The target was poly(3-hydroxyalkanoate) polymerase subunit PhaE from Bacillaceae: MNAQTENTKETKENSNSDKTELISQLEKQVSVAVWIQFIGQIMEAFYLSKIMLIDEEVRSDANERQILLGAWIQTMGQFLESIGTTKQVLTDEERLTLEAQEITNLGDWLQSLGLVLESNAGTQIILEEKKKELVPTEEFLP

The starting design was a 78-residue minibinder: MSVIDKILVVVGEILEIFDDDDITADEAHRRLQRTIDEVLADGDDSDDDNEYLEDILDSLKDVVVAFVAVQNALNDLN

Predicted starting complex, target first:
């Protein structure tokens, strides 16, 4: 009777220990993925900056400048998320884990802000293009 | 040097690579591998932290080198 109880508890404890180790490894892989996203975001913002440097039409367009600003804000947010998720992986202490989560969450808010700026500018560009297509010949009747 | 500091050293090298318009994929690989080897040799971290750090740094290197290789191929088409 006690031997069956002990075996059942040991099996359950081993199963929970296996799940905890697996979750820890997956959290490390999430952190790696977030750093890869940060590099991709830097690449986007950097090459948008290069386009701005060589194309005067893009440089002079307020919506294109807002897209570039949003991309850099998003990159800064992605950086904070990368730092925060690494700190969460490295930290065993609950207080330090919460501080790392606050950094991660601030990064998420900055990413959201950058995307709002980009989406707003993109919407304005699309609306301007639609205005050009909606100038009908019939309205041009003198 | 903390784990985060080591990552940031490699990120700094990545930024220099992106700023170099003439770099080849082979040069990018050599520069990143050298920097990675240097930060890992500064090692005094736990075995688990070193494995994690190496995984991040190798992943970032592979992505950046692949990107530079694509850029080199596109430039050759011009």
């Amino acid at each position: 009777m006690n031997a069956q109880t002990e075996n059942t508890k040991e099996t359950k404890e081993n199963s929970n220990s296996d799940k905890t180790e697996l979750i820890s490894q997956l959290e490390k892989q999430v952190s790696v993925a977030v750093w890869i996203q940060f590099i991709g975001q830097i690449m986007e913002a950097f090459y948008l900056s290069k386009i701005m440097l060589i194309d005067e039409e893009v440089r002079s367009d307020a919506n294109e400048r807002q897209i570039l600003l949003g991309a850099w804000i998003q990159t800064m947010g992605q950086f904070l998320e990368s730092i925060g998720t690494t700190k969460q992986v490295l930290t065993d202490e609950e207080r330090l884990t919460l501080e790392a989560q606050e950094i991660t969450n601030l990064g998420d808010w900055l990413q959201s802000l950058g995307l709002v700026l980009e989406s707003n500018a993109g919407t304005q560009i699309i609306l301007e293009e639609k205005k050009k297509e909606l100038v009908p010949t019939e309205e041009f009747l003198p | 040097m903390s784990v985060i500091d080591k990552i940031l050293v490699v990120v700094g090298e990545i930024l220099e690579i992106f700023d170099d318009d003439d770099i080849t994929a082979d040069e990018a690989h050599r520069r990143l591998q050298r920097t990675i080897d240097e930060v890992l040799a500064d090692g005094d971290d736990s075995d688990d932290d070193n494995e994690y750090l190496e995984d991040i740094l190798d992943s970032l290197k592979d992505v950046v080198v692949a990107f530079v290789a694509v850029q080199n191929a596109l430039n050759d088409l011009n």

The site was a helical, largely hydrophobic face of PhaE, covered by the binder's first and third helices. In the middle, target W35, I36, I39 and I42 met aliphatic binder side chains. At one end, binder I4 and Y52 lay around target T86. At the other, binder F18 and F67 covered target M43, F46 and Y47, and binder D21 formed a salt bridge with target K50.

All structures and binding outcomes here were predicted by computer, not measured. Each round introduced binder mutations into the baseline, meaning the best design up to that point.

Round 1 predicted that if A41→G was applied, binding would stay about level. This position in the second helix made no lasting contact with PhaE as either alanine or glycine, so removing the methyl group took nothing directly from the interface. The starting design remained the baseline.

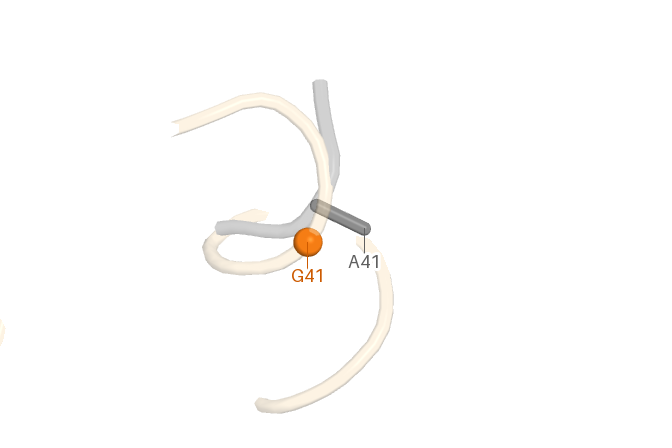
Binder A41→G, with the old side chain gray and the new one orange; target residues, blue in close-ups, are too distant to appear here. Each close-up shows one of several predicted models, with close polar atoms joined by dashes; the text goes by what most predictions agree on, which may be fewer bonds.

In round 2, I17→V + Y52→K + D55→N made the binder presumably inferior to the baseline in predicted binding. On the third helix, Y52 had rested against target K28, S31, T86, V89 and L90, and D55 had hydrogen-bonded to target Q29, while I17 had no stable contact. The mutant could not be placed reliably on PhaE. Losing the tyrosine seemed the likeliest cause, though this round could not isolate it.

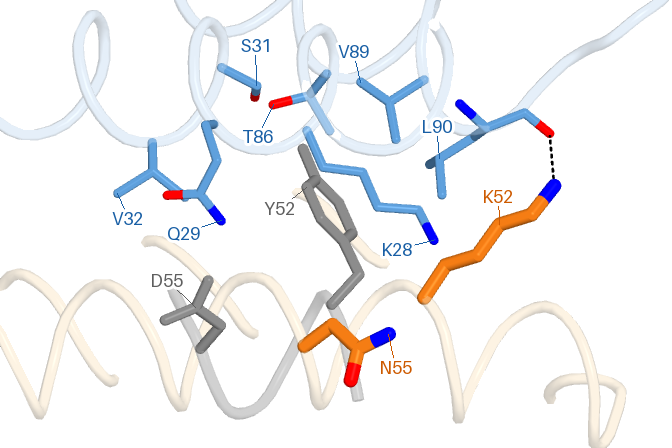
Binder Y52→K + D55→N beside target K28, Q29, S31, V32, T86, V89 and L90.

Our model estimated that I4→V + Q71→Y, in round 3, diminished binding. I4, near the start of the first helix, had nestled against target I83, T86 and K87, whereas Q71 on the third helix only grazed target Y47. Valine may have underfilled the first site, or tyrosine crowded the second, but no dependable complex emerged to distinguish the two.

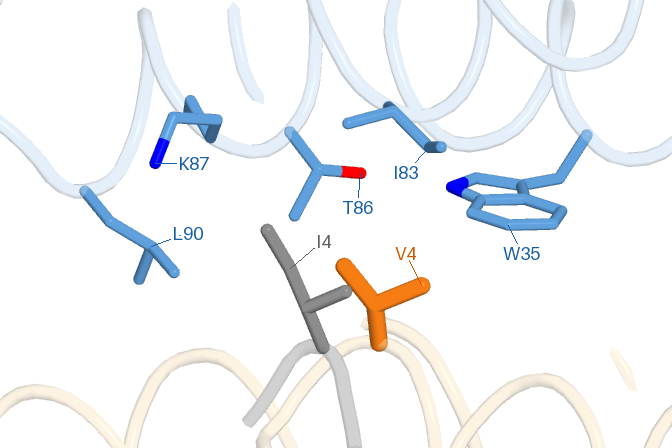
Binder I4→V with target W35, I83, T86, K87 and L90.

With I7→F + Q71→L applied in round 4, binding was expected to fall. I7 on the first helix had leaned on target W35, where a rigid phenyl ring may have been hard to accommodate. The model found no convincing placement for the mutant, and a contribution from the peripheral Q71 mutation could not be excluded.

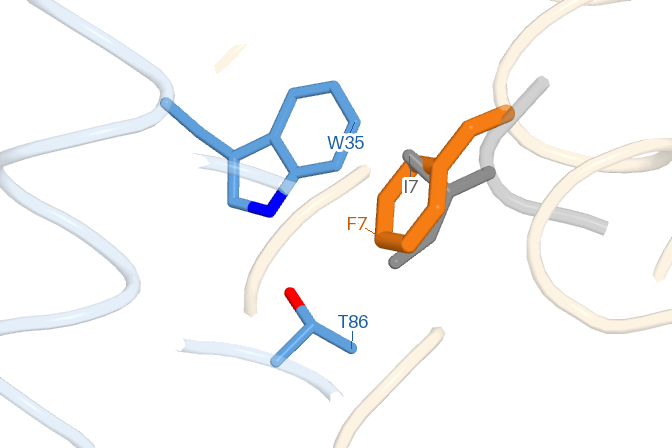
Binder I7→F next to target W35 and T86.

Round 5 tried D21→W + Y52→D + F67→M, which left the design below the baseline in computed binding. The mutations removed the loop carboxylate that paired with target K50, put a short acid where tyrosine had covered target V89 and L90, and replaced the ring lying on target M43 and Y47. Any of these could have mattered, and the bound arrangement became uncertain.

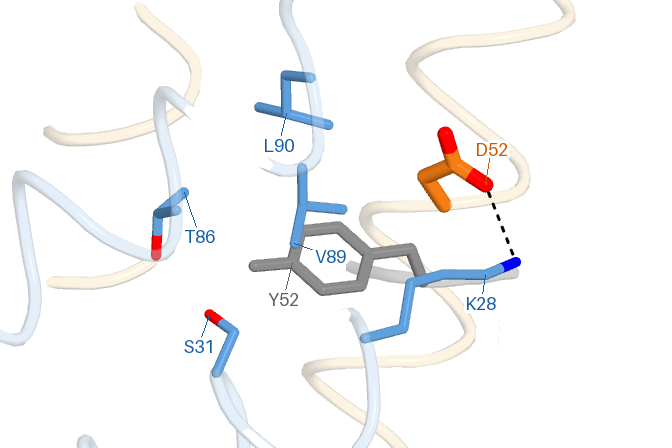
Binder Y52→D among target K28, S31, T86, V89 and L90.

In round 6, the model estimated that F18→L boosted binding. The phenylalanine, on the first helix, had touched target I39, I42, M43 and F46. Leucine kept M43 and F46 and made a backbone hydrogen bond to target K50, while binder S59 came to rest on target I36. The smaller side chain may have let the helices settle more comfortably against PhaE. F18→L entered the baseline.

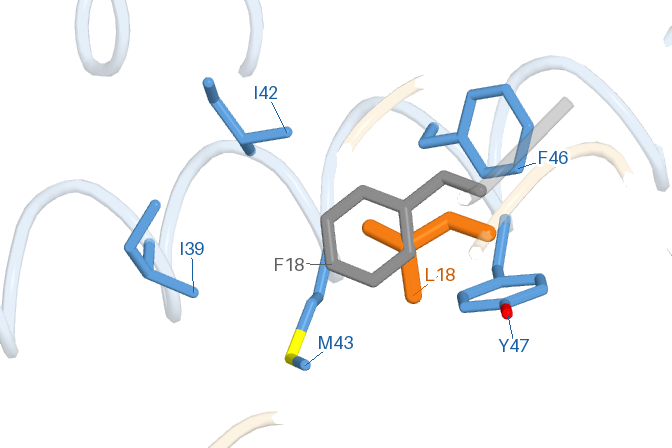
Binder F18→L with target I39, I42, M43, F46 and Y47.

When D47→P + F67→N was applied in round 7, predicted binding rose sharply. Phenylalanine had simply lain against target M43 and Y47; asparagine stayed on M43 and hydrogen-bonded to Y47. Binder V63 and V64 also reached M43. A small amide plausibly suited the tyrosine hydroxyl and let the third helix approach more closely. Binder position 47 stayed off the interface, but proline near the start of that helix could have helped indirectly, so the credit could not be divided. Both mutations were carried forward.

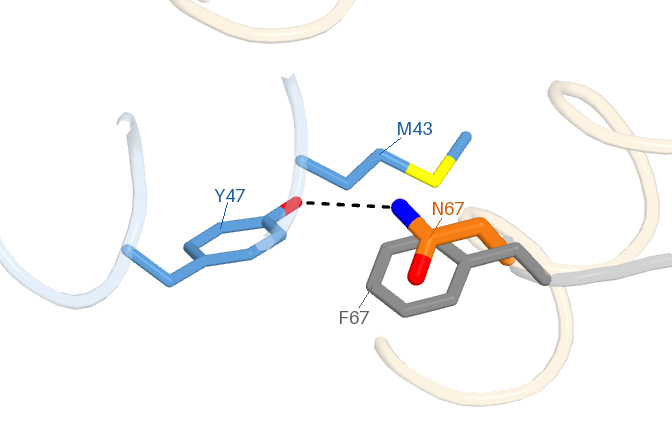
Binder F67→N facing target M43 and Y47.

In terms of predicted binding, round 8's D45→L + L53→A + L60→I made the binder superior to the baseline. Neither loop position 45 nor third-helix position 53 engaged PhaE steadily, before or after. Isoleucine at 60 retained target W35 and I39 but gave up I36, and binder I14 lost its contact with target I39. The contacts did not explain the gain. All three mutations joined the baseline.

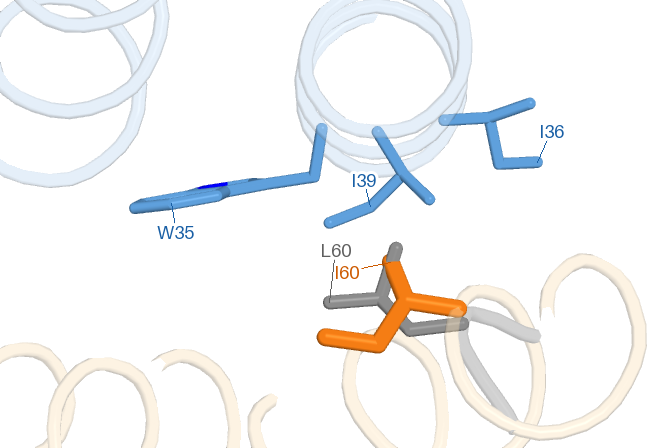
Binder L60→I against target W35, I36 and I39.

The model judged that V64→A, in round 9, weakened binding. Valine on the third helix had touched target M43, and alanine no longer did so consistently. Binder V63 picked up target I39, apparently without making up the difference, which suggested that hydrophobic cover of the methionine was useful. V64 was retained.

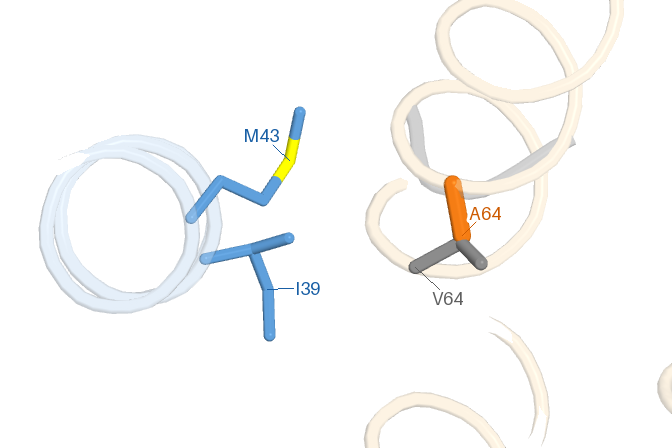
Binder V64→A near target I39 and M43.

Round 10 predicted that if Y52→K was applied alone, binding would drop steeply. Tyrosine had spread across target K28, V89 and L90 while contacting and hydrogen-bonding to target S31 and T86. With lysine, no trustworthy complex was found. A flexible cation probably could not replace both ring and hydroxyl, and it may also have been repelled by target K28.

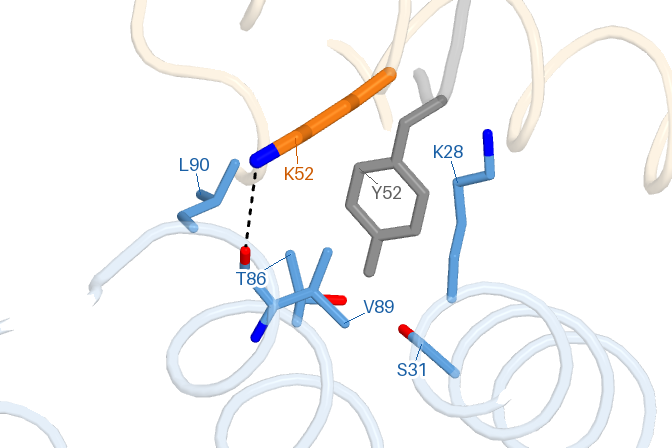
Binder Y52→K among target K28, S31, T86, V89 and L90.

In round 11, I7→F + D48→E + N67→L gave a design far inferior to the baseline in modelled binding. Binder I7 had sat on target W35, D48 had only brushed target K28, and N67 had hydrogen-bonded to target Y47. Leucine is close to asparagine in size but cannot make that bond, and phenylalanine again added bulk beside W35. With the mutant's placement unresolved, both remained suspects.

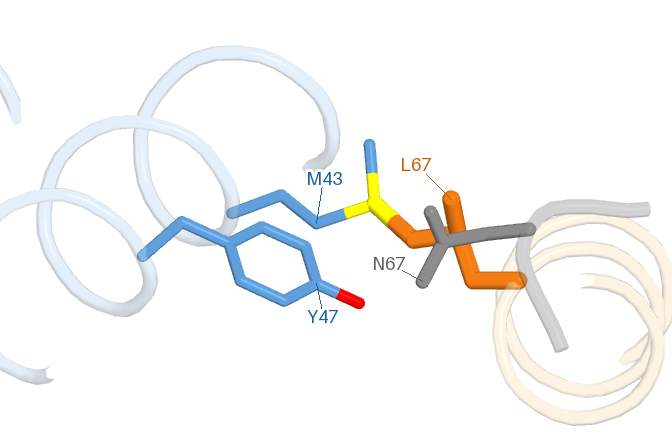
Binder N67→L facing target M43 and Y47.

Our model estimated that V11→K + D49→S, in round 12, greatly diminished binding. V11 on the first helix had rested on target F38, whereas D49 on the third made only glancing contact with target L90. The mutant had no well-defined binding mode. The cost of burying a lysine in the hydrophobic middle of the site was the more plausible explanation, although the mutations were not separated.

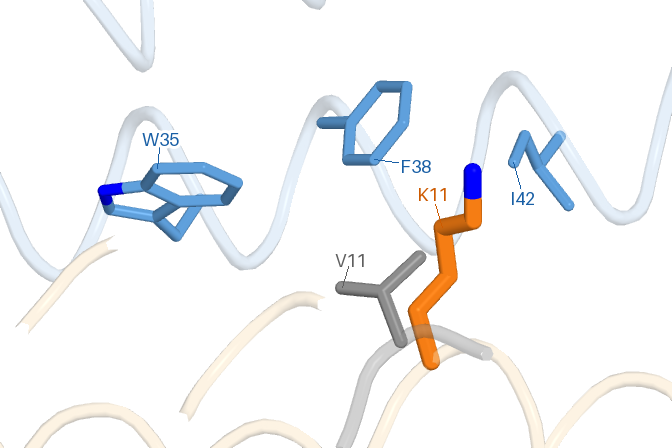
Binder V11→K with target W35, F38 and I42.

With E16→V + L18→F + N67→F applied in round 13, binding was predicted to go down markedly. Position 16 stayed clear of PhaE. The restored F18 added target I42 to M43 and F46, while F67 touched target M43 and Y47 without the hydrogen bond. Binder V63 and V64 both lost M43. This fitted the idea that large rings held this end of the binder away from the target, even while making contacts of their own.

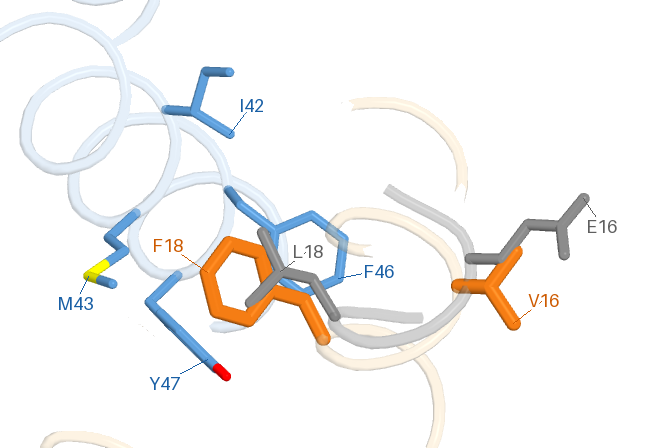
Binder L18→F + E16→V with target I42, M43, F46 and Y47.

Round 14's I4→L put the binder behind the baseline in expected binding. Leucine met the same target residues as isoleucine, I83, T86 and K87, so a change of partners could not account for the decline. The two side chains are isomers, and the beta-branched shape may simply have fitted this spot better.

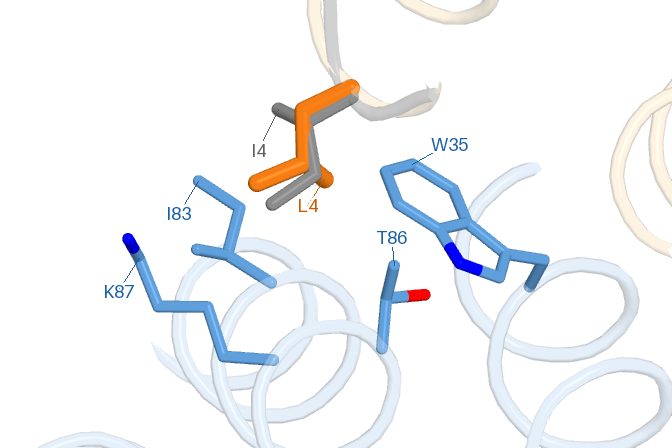
Binder I4→L with target W35, I83, T86 and K87.

For I56→F in round 15, the model estimated a large loss of binding. Isoleucine on the third helix had been tucked against target V32 and W35, and the phenylalanine variant could not be positioned with any certainty. Since both residues are hydrophobic, the likely problem was size and shape, with too little room for a ring beside the tryptophan.

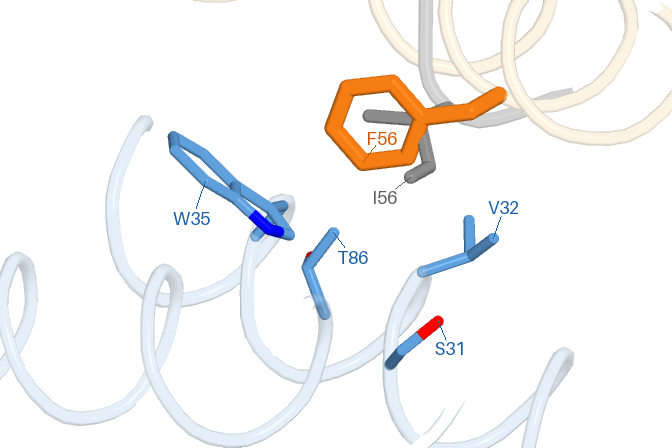
Binder I56→F beside target S31, V32, W35 and T86.

When round 16 applied Y52→W + I56→V + I60→E, computed binding fell a long way. Tryptophan kept the hydrogen bond to target S31, added one to the K28 backbone and reached V32 and W35, but lost the V89 contact and the hydrogen bond to T86. Valine at 56 still met target V32 and W35. Glutamate at 60 kept target I39 but lost W35. A carboxylate on this nonpolar surface was probably costly, so the round said little about W52 or V56 individually.

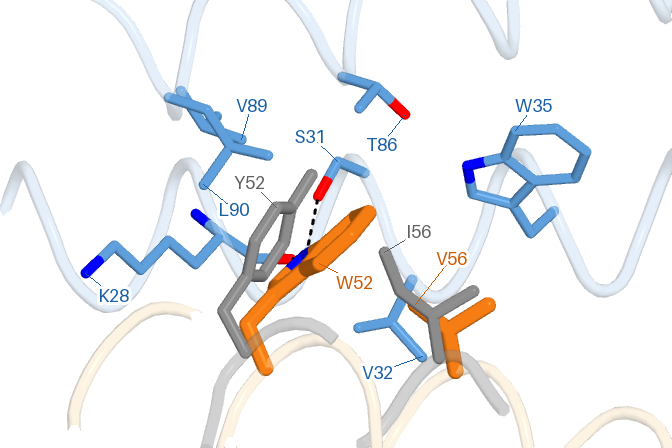
Binder Y52→W + I56→V among target K28, S31, V32, W35, T86, V89 and L90.

In terms of predicted binding, L15→Y + I60→V in round 17 was inferior to the baseline. On the first helix, leucine had contacted target I42, and tyrosine lay against target F46 instead. Valine at 60 preserved contact with target W35 and I39 using a smaller side chain. Either leaving I42 or filling the central patch less fully could have been responsible.

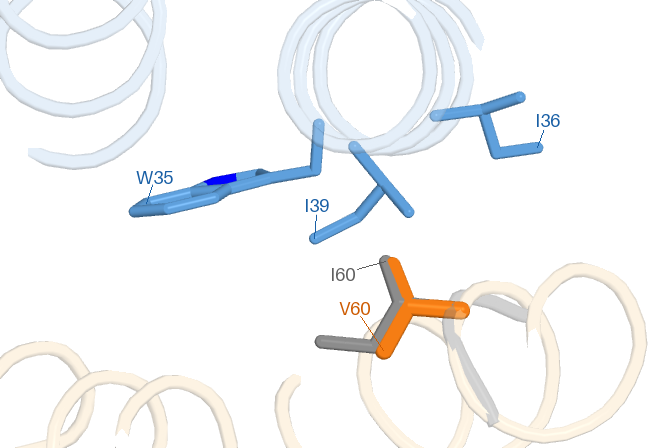
Binder I60→V against target W35, I36 and I39.

The model indicated that I56→W, in round 18, reduced binding severely. Where isoleucine had fitted against target V32 and W35, the much larger indole yielded no credible complex. Together with the phenylalanine result, this pointed to a tight space with little tolerance for aromatic bulk.

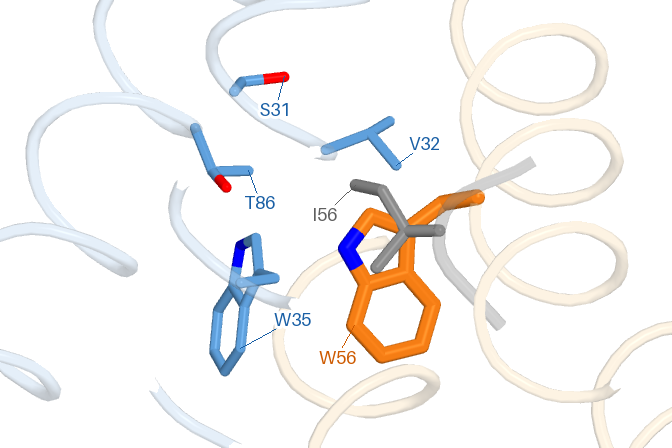
Binder I56→W beside target S31, V32, W35 and T86.

Round 19 predicted that if N67→M was applied, binding would decline sharply. Methionine still touched target M43 but lost the hydrogen bond to target Y47. Binder Q71 bonded to Y47 instead, without rescuing the result. This single mutation showed that the model valued asparagine in its own right, probably for combining compact size with a well-placed polar group.

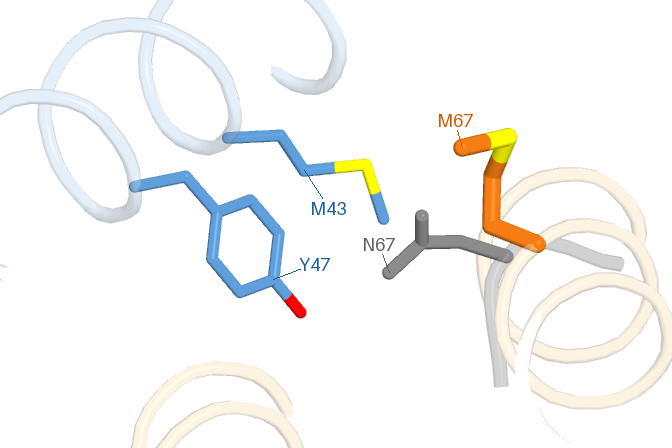
Binder N67→M facing target M43 and Y47.

The best design overall was the baseline set in round 8, which carried F18→L + D45→L + D47→P + L53→A + L60→I + F67→N and was predicted to bind far better than the start.

Its sequence was: MSVIDKILVVVGEILEILDDDDITADEAHRRLQRTIDEVLADGDLSPDDNEYAEDILDSIKDVVVANVAVQNALNDLN

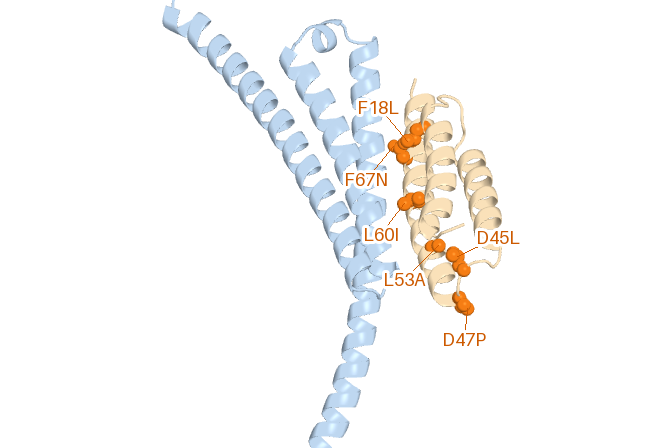
The whole final complex, with the target pale blue, the binder pale orange and the side chains that differ from the start as orange spheres.

Across the middle of the site, the predictions favored moderately sized aliphatic side chains. Binder I7, I56 and I60 surrounded target W35, while binder V11 and L15 met target F38 and I42. Further along, binder L18, V63 and V64 covered target M43. Single mutations supported leucine over phenylalanine at 18, valine over alanine at 64, and isoleucine over leucine at 4, where the binder met target I83, T86 and K87.

At the ends, the predictions favored side chains that both packed and hydrogen-bonded: tyrosine at binder 52 for target S31 and T86, and asparagine at binder 67 for target Y47. The salt bridge from binder D21 to target K50 was also present in the best design, though never tested alone.

The clearest things to avoid were aromatic residues at binder 56, lysine at 52 and methionine at 67. Combined mutations argued less directly against other hydrophobic residues at 67, rings at 7 and 15, and charges at 11 and 60. In these models, a side chain's fit appeared to matter more than how much of PhaE it could reach.